The target is a DUF1524 domain-containing protein from an Acidimicrobiaceae bacterium.

Target sequence: MSVPSVSLPVAAEYDSGYDRDHWGPHNSDLCRGAVGSPDPYTGSPIDTCNVDHVVALHEAHESGGWAWPAAQKQRFSQDPDNHVASRACVNQSKGADDISEWSDADIASSSACGGGYSVTPAGRCFLARTTLAIKLAWDLSVDQSEAEALGRTLAGCGDQAPGFSAQPQAPATTTPTTTVAPPDECVIAGRTAAQYDAVSGIGEVLSARLVEAQPFTSRADLEAVRGIGPARSEAVWSHFCAP

Starting minibinder sequence: EENFKISDEDRDKLISLLDELKKEGEKDPEKGDKLARKIKLFAKKIKKGLSKEERKYLHELAKKKLKNYKGRPSQVKMIYRQLSRYNDDNGDND

Predicted complex (target, then binder):
Amino acid sequence: MSVPSVSLPVAAEYDSGYDRDHWGPHNSDLCRGAVGSPDPYTGSPIDTCNVDHVVALHEAHESGGWAWPAAQKQRFSQDPDNHVASRACVNQSKGADDISEWSDADIASSSACGGGYSVTPAGRCFLARTTLAIKLAWDLSVDQSEAEALGRTLAGCGDQAPGFSAQPQAPATTTPTTTVAPPDECVIAGRTAAQYDAVSGIGEVLSARLVEAQPFTSRADLEAVRGIGPARSEAVWSHFCAP
Amino acid sequence: EENFKISDEDRDKLISLLDELKKEGEKDPEKGDKLARKIKLFAKKIKKGLSKEERKYLHELAKKKLKNYKGRPSQVKMIYRQLSRYNDDNGDND
């Protein structure tokens, strides 16, 4: 029995400018009372709980979230559809991995998990279904290896799993290039004066100006700030946005 | 930068693993996947206790070493994603 097919755009992912502070905390209370419950990925009992973003924030960043305003990144981090209470060692082995990256070797290398655990078929199906749902809801892309792993996993999840096909990234209203280049698409937003002050050449006066003028979507935006010339704009951009 | 806490031993081992990936991963994608995963886990180990500037240094080092690497992009993605996390969280998902 098949469900209607769904598709996601395929784009080459490139890590540029990810800063977890821009995404903020999950604000979930799912870990209250979760100790003793089975981990959704491995079935092992939760001994220490983390709230897992099933689509990790870093993955969302690379899948298109890099272009979002700070408020949208924060709403993504707080979306309860993307949260699950998980065993901390399992969550930490997963990190920001997508379904094509996370393997039994990652869990086996975790001394905190102990031996004998792997992601179960139900856990892989949960990861695949949730990844697909979240990426559809938030207009996020997959890379080629992720698309292949999603397709294989969903095909094995029984009658209620949706069909999946990958598509090349479709042109948006503002058309991106067909090859995703390392971008100027870093967005510097939501930073504090102390965070700017940590940048070489940026003191108290300039950091206050940067806070006032953010967000910045390019080095040109930074250079528009009084006192920020090419050297300082390079320093700020390199600090927050280095590929 | 001159007083970075990264040991020469850890830096040299990371470089050695990146060089091995570059040498072997283009011709043997499965070995490249295993090497990328080994680098991922080693990078996670060595960046503990390092400053954000030192972690950025390791990230830039890996980007420089892998600039023209023609193996699977997923291997590069795995390494860069691990090294781009400058905060001390044990998982991206908290």

All structures and shifts in binding described here are computed predictions, unconfirmed by measurement.

## Design 1: Lys44 and Lys47

The first changes are p.Lys44Phe and p.Lys47Leu, in the binder's helix 2. Lys44 grazes target Gln92, while Lys47 has no lasting partner.

Should both be adopted, the target is expected to be held much more weakly. No reliable binding arrangement emerges, perhaps because two positive charges are lost near an acidic surface. The starting design stays.

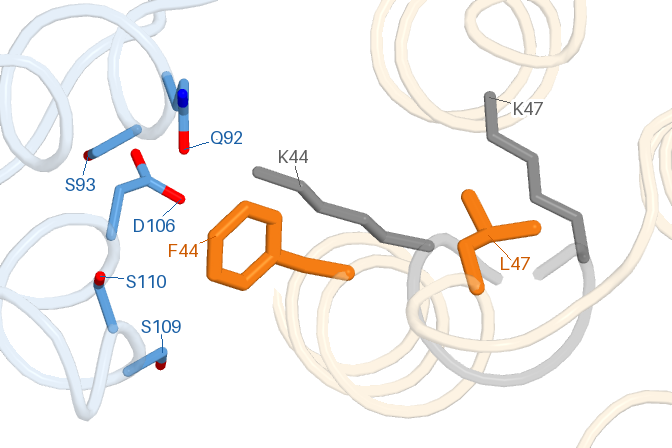
Changes p.Lys44Phe and p.Lys47Leu near target Gln92 and Asp106, with old side chains gray, new ones orange and target residues blue. The close-ups each come from a single predicted structure, whose polar contacts are dashed; the text goes by what most predictions agree on, which may be fewer bonds.

## Design 2: Lys40 and Lys63

Next come p.Lys40Tyr in helix 2 and p.Lys63Met in helix 3. Lys40 forms salt bridges with target Asp97 and Asp106; Lys63 makes no consistent contact.

This variant gives a large predicted affinity loss and cannot be placed with confidence. Tyrosine cannot replace those salt bridges, a likely cause, though neither change is tested alone.

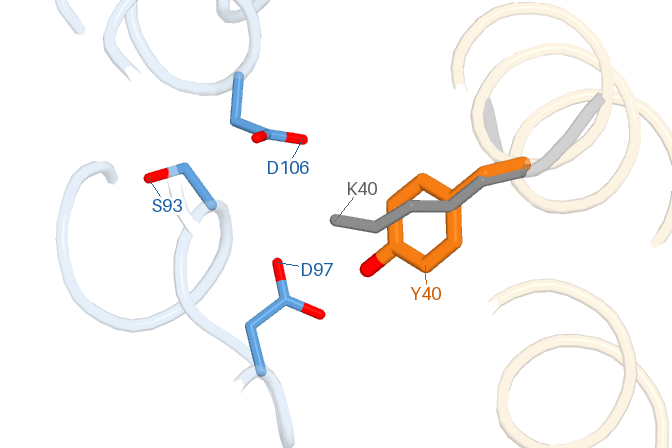
Change p.Lys40Tyr, overlaid on the earlier pose beside target Asp97 and Asp106.

## Design 3: Pro29 and Met78

Here p.Pro29Glu in helix 2 accompanies p.Met78Arg in helix 4. Pro29 has no stable partner, and Met78 brushes target Glu101.

Our model suggests that the pair hinders recognition of the target. Arginine near a glutamate looks attractive, but no dependable complex is available to explain the result.

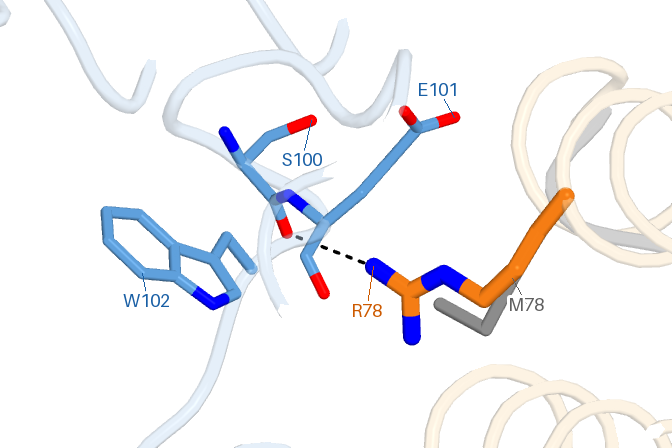
Change p.Met78Arg near target Ser100, Glu101 and Trp102.

## Design 4: Arg37, Arg81 and Asn93

This design combines p.Arg37Lys, p.Arg81Leu and p.Asn93Asp. Arg37, in helix 2, hydrogen-bonds to target Ser103 and the Glu101 backbone. Arg81, in helix 4, forms salt bridges with target Glu59, Glu62 and Glu101. Asn93, in the tail loop, skims target Arg20, Val51 and Asn91.

With these changes, the binder is predicted to hold the target far less firmly. Its placement becomes uncertain, plausibly because leucine offers the clustered glutamates no countercharge.

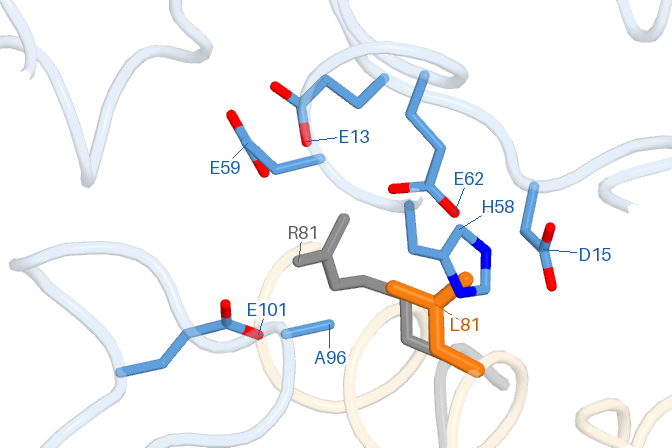
Change p.Arg81Leu, overlaid on the earlier pose among target Glu59, Glu62 and Glu101.

## Design 5: Ser74

The single change p.Ser74Asp replaces a helix 4 serine that lightly touches target Ser145.

Should it be adopted, much weaker binding is predicted. No convincing pose is found; the added negative charge may repel nearby target Asp143.

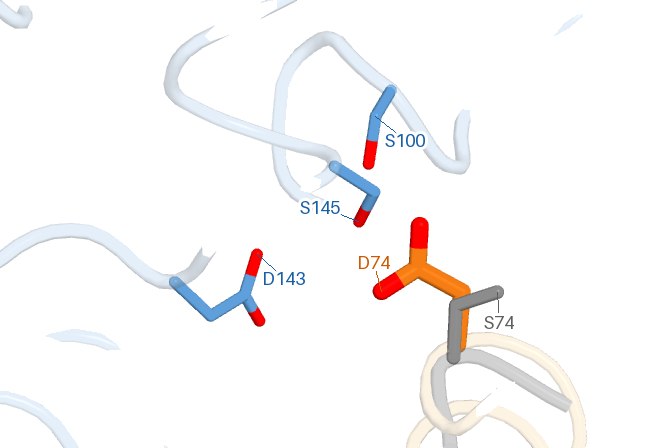
Change p.Ser74Asp, overlaid on the earlier pose near target Asp143 and Ser145.

## Design 6: Tyr80 and Asp88

Now p.Tyr80Leu in helix 4 joins p.Asp88Tyr in the tail. Tyr80 grazes target Asp15, and Asp88 has no regular partner.

The variant brings a predicted affinity gain and becomes the best design so far. Neither new residue makes a lasting contact, so contacts do not explain the gain, though shedding a negative charge may suit this acidic target.

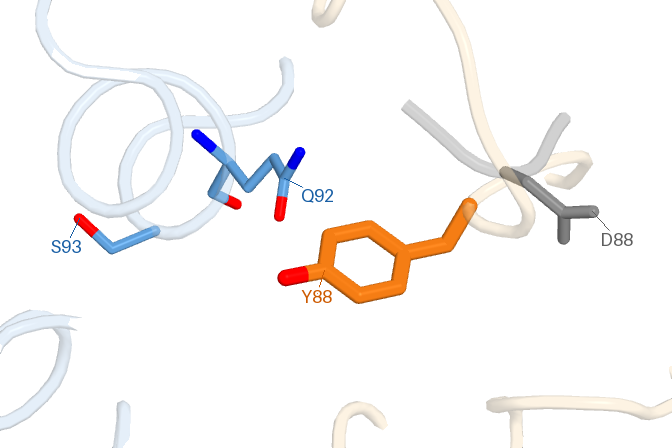
Change p.Asp88Tyr near target Gln92 and Ser93, with the old binder overlaid on the new pose.

## Design 7: Gly91 and Asn93

The tail receives p.Gly91Tyr and p.Asn93Ser. Gly91 has no steady partner, while Asn93 now rests against target Asn91 and hydrogen-bonds to its backbone.

Our model suggests that these changes severely hinder recognition, leaving no trustworthy pose. The tail may need glycine's flexibility, or more bulk than serine offers.

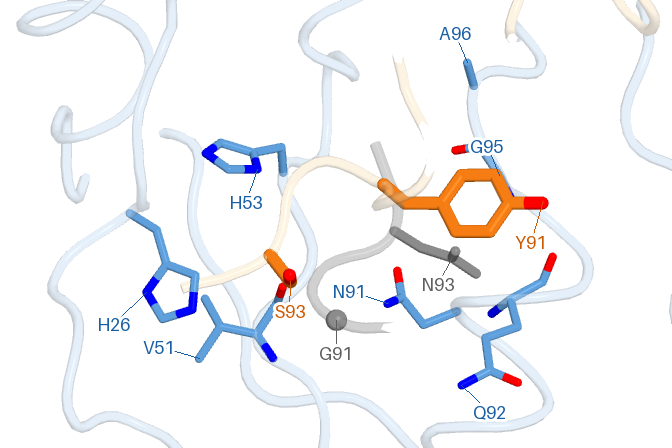
Changes p.Gly91Tyr and p.Asn93Ser, overlaid on the earlier pose near target Asn91 and Gln92.

## Design 8: Leu41, Ser84 and Asp94

The changes are p.Leu41Arg, p.Ser84Gln and p.Asp94Gln. Leu41, in helix 2, lies against target Ala105 and Asp106. In the tail, Ser84 has no stable contact and Asp94 forms a salt bridge with target Arg20.

With all three, the modelled binder holds the target less firmly. The new residues make only glancing contacts, and the binder shifts: Lys77 gains salt bridges, but Arg37 and Lys44 lose hydrogen bonds. Lost leucine packing and aspartate charge may both contribute.

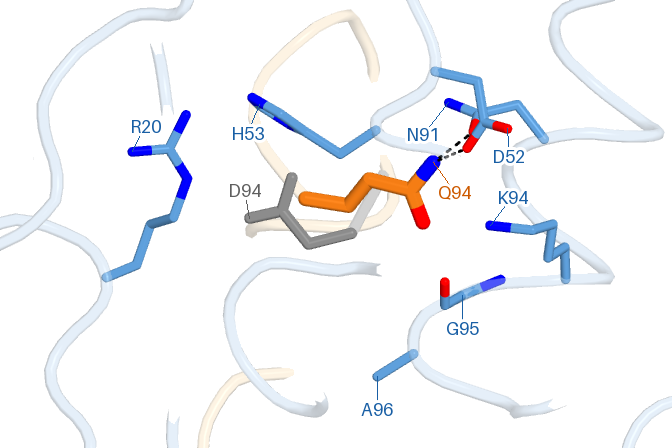
Change p.Asp94Gln near target Arg20 and His53.

## Design 9: Ser84, Asn90 and Asn93

This design puts p.Ser84Lys, p.Asn90Asp and p.Asn93Asp in the tail. Of the old residues, only Asn93 has a steady partner, target Asn91.

Should these be adopted, a weaker hold is expected. Lys84 hydrogen-bonds to the backbone of target Asp15, but the aspartates merely brush the target. The new bond may not repay the loss of Asn93's contacts.

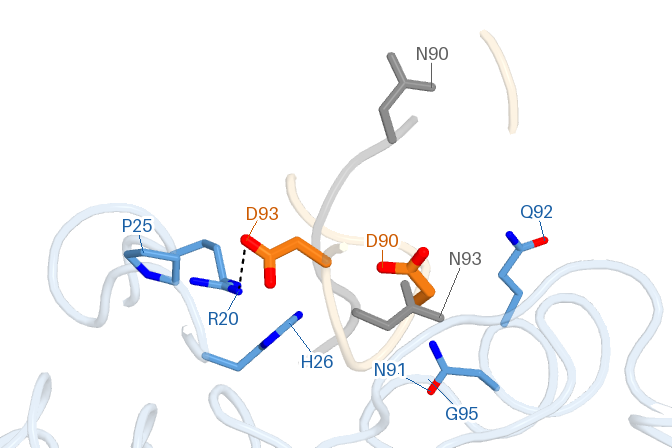
Changes p.Asn90Asp and p.Asn93Asp near target Arg20 and Asn91, with the old binder overlaid on the new pose.

## Design 10: Gln75

In helix 4, p.Gln75His replaces a glutamine without any persistent target contact.

The result is a predicted affinity gain, and the change is carried forward. His75 also lacks a partner, so the effect is probably indirect. The binder shifts, with His59 hydrogen-bonding to target Tyr14 and Ser74 settling against target Glu101, while Lys44 and Lys77 give up some contacts.

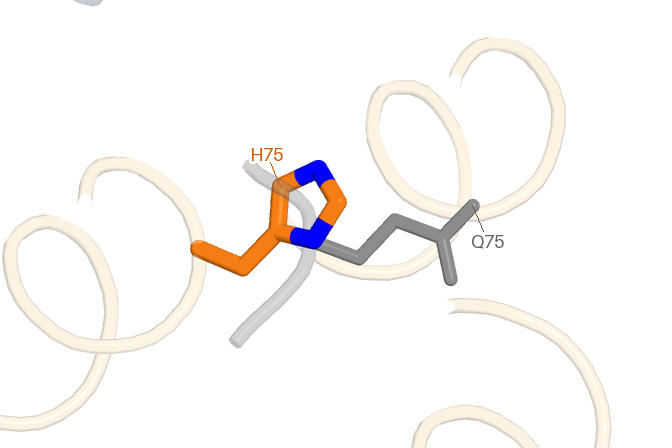
Change p.Gln75His, with no target residue close enough to draw.

## Design 11: Arg81

Now p.Arg81Asn is tried alone. Besides pairing with the glutamate cluster, Arg81 lies against target Tyr14, His58 and Ala96 and hydrogen-bonds to the Ala96 backbone.

Our model suggests that this greatly hinders recognition. No reliable complex forms, and asparagine seems to lack both the reach and the charge this site needs.

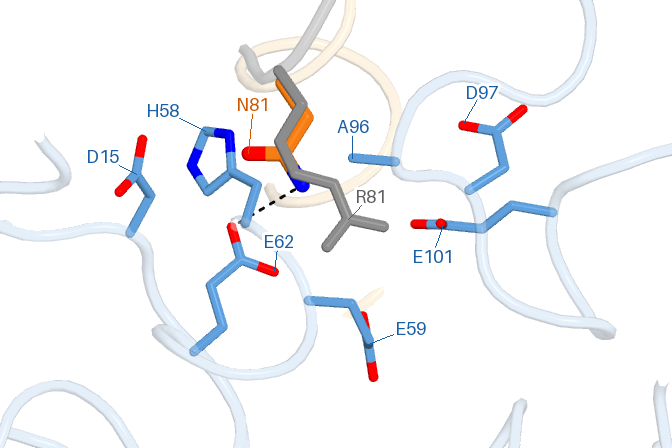
Change p.Arg81Asn among target Glu59, Glu62 and Glu101.

## Design 12: Arg37, Arg81 and Asn93

Here the changes are p.Arg37Lys, p.Arg81Lys and p.Asn93Leu. Arg37 hydrogen-bonds to the backbone of target Ser100 and Glu101, Arg81 engages the glutamate cluster, and Asn93 now only grazes target Arg20.

With these, the binder is predicted to hold the target more firmly, making this the best design so far. Lys37 keeps the Ser100 bond, and Lys81 retains salt bridges to target Glu59 and Glu101. Leu93 nestles against target Asn50 and Gln92, its backbone bonding to Arg20. Preserving charge while adding tail packing may explain the gain, but no change can be credited alone.

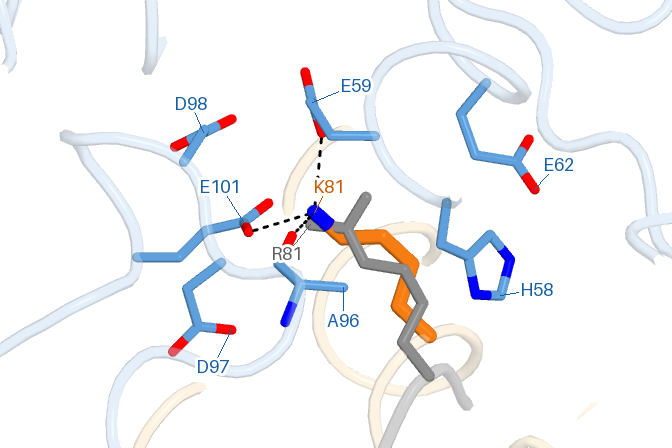
Change p.Arg81Lys among target Glu59, Glu62 and Glu101.

## Design 13: Tyr86

In the tail, p.Tyr86His replaces a ring that leans on target Tyr18 and Arg20 and hydrogen-bonds to the Arg20 backbone.

Should it be adopted, the target is predicted to be held more weakly. Histidine keeps the packing but loses the bond, probably through shorter reach. Binder Asp94 also loses its bond to target His53.

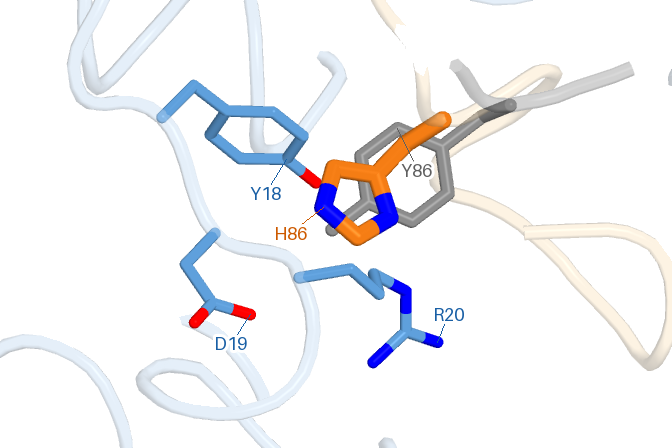
Change p.Tyr86His beside target Tyr18, Asp19 and Arg20.

## Design 14: Arg72, Pro73 and Leu93

Next are p.Arg72Phe, p.Pro73Ala and p.Leu93His. Loop residue Arg72 skims target Ser145 and Glu148, Pro73 in helix 4 rests on target Ala12, and Leu93 contacts target Arg20, Asn50 and Gln92.

This variant shows a predicted affinity loss. Ala73 keeps its contact and Phe72 brushes Ser145, but His93 scarcely reaches Arg20. The pose shifts and binder Asp94 loses its salt bridge, suggesting a loosened tail.

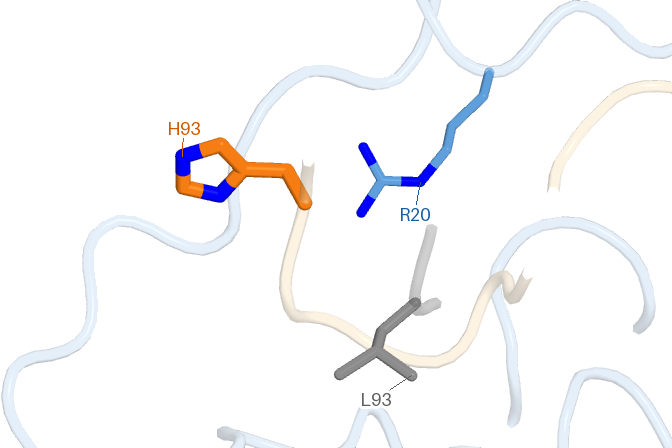
Change p.Leu93His near target Arg20, with the old binder overlaid on the new pose.

## Design 15: Lys77, Asp89 and Asp94

This design combines p.Lys77Tyr, p.Asp89His and p.Asp94Phe. Lys77, in helix 4, pairs with target Glu59, Asp98, Asp143 and Glu146. In the tail, Asp89 grazes target Gln92, while Asp94 bonds to target Tyr18, Arg20, His53 and His58.

Our model suggests that recognition suffers greatly. No credible pose remains, probably because aromatic rings cannot reproduce either charged network.

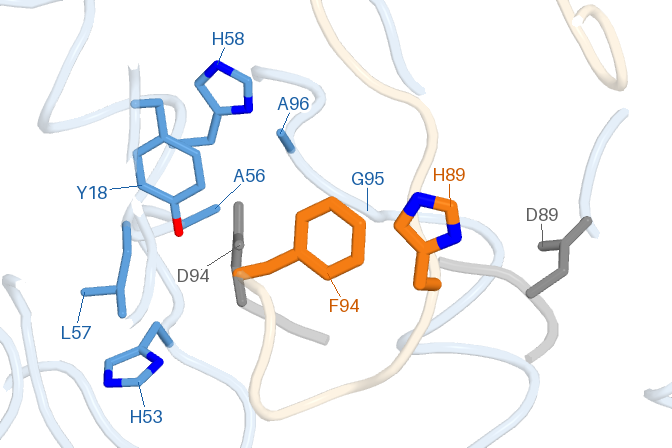
Changes p.Asp94Phe and p.Asp89His, with target Tyr18, His53 and His58.

## Design 16: Arg72

The lone change p.Arg72Tyr replaces the loop arginine that lightly touches target Ser145 and Glu148.

With it, the computed hold is far less firm. Tyr72 still brushes Ser145, but the binder shifts: Arg85 loses its salt bridge to target Asp19, and Tyr88 leaves target Gly95 and Ala96. Arginine's charge may help orient the binder from a distance.

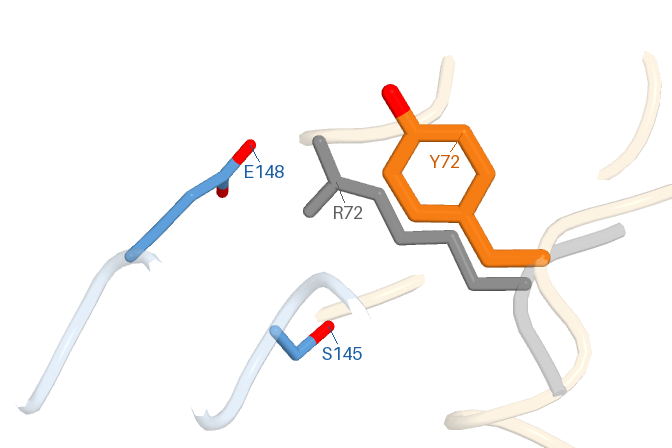
Change p.Arg72Tyr near target Ser145 and Glu148.

## Design 17: Lys40 and Lys81

The changes p.Lys40Gln and p.Lys81Met replace two lysines. Lys40 pairs with target Asp97 and Asp106, and Lys81 with target Glu59 and Glu101.

Should both be adopted, far weaker binding is expected. The binder cannot be placed reliably, suggesting that length without charge is insufficient at one or both sites.

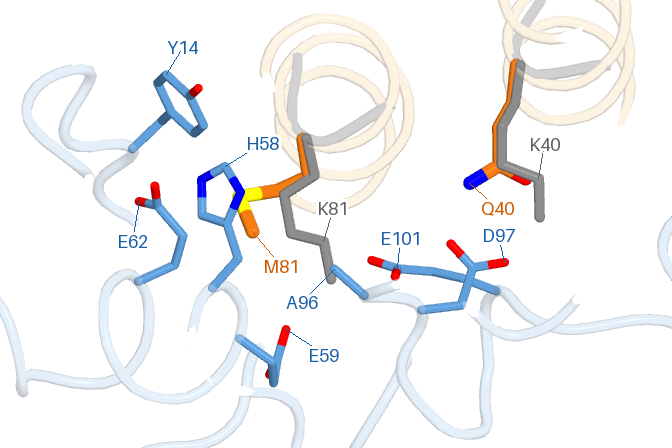
Changes p.Lys40Gln and p.Lys81Met, overlaid on the earlier pose near target Glu59, Asp97 and Glu101.

## What the predictions favor

Design 12 is the best overall, with predicted binding far better than the start. It carries p.Arg37Lys, p.Gln75His, p.Tyr80Leu, p.Arg81Lys, p.Asp88Tyr and p.Asn93Leu.

Final sequence: EENFKISDEDRDKLISLLDELKKEGEKDPEKGDKLAKKIKLFAKKIKKGLSKEERKYLHELAKKKLKNYKGRPSHVKMILKQLSRYNYDNGDLD

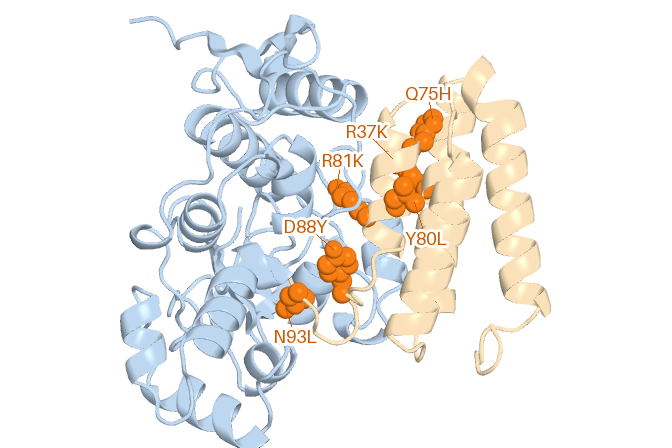
The final complex, with the target pale blue, the binder pale orange and side chains that differ from the start as orange spheres.

The predictions favor long, positive side chains facing the target's acidic patches: binder Lys40 at target Asp97 and Asp106, Lys77 among target Glu59, Asp98, Asp143 and Glu146, and lysine or arginine at binder position 81 in the glutamate cluster. Binder Arg72 and His75 are favored despite little direct contact.

In the binder's tail, they favor Tyr86 for packing and hydrogen bonding and, on evidence from combined changes, nonpolar Leu93 and acidic Asp94 near target Arg20. Binder Leu41, Leu80 and Tyr88 supply further packing in the final model. The predictions argue against neutralizing the binder's positive anchors, placing an acid at position 74, or trading away the tail's contacts around target Tyr18 and Arg20.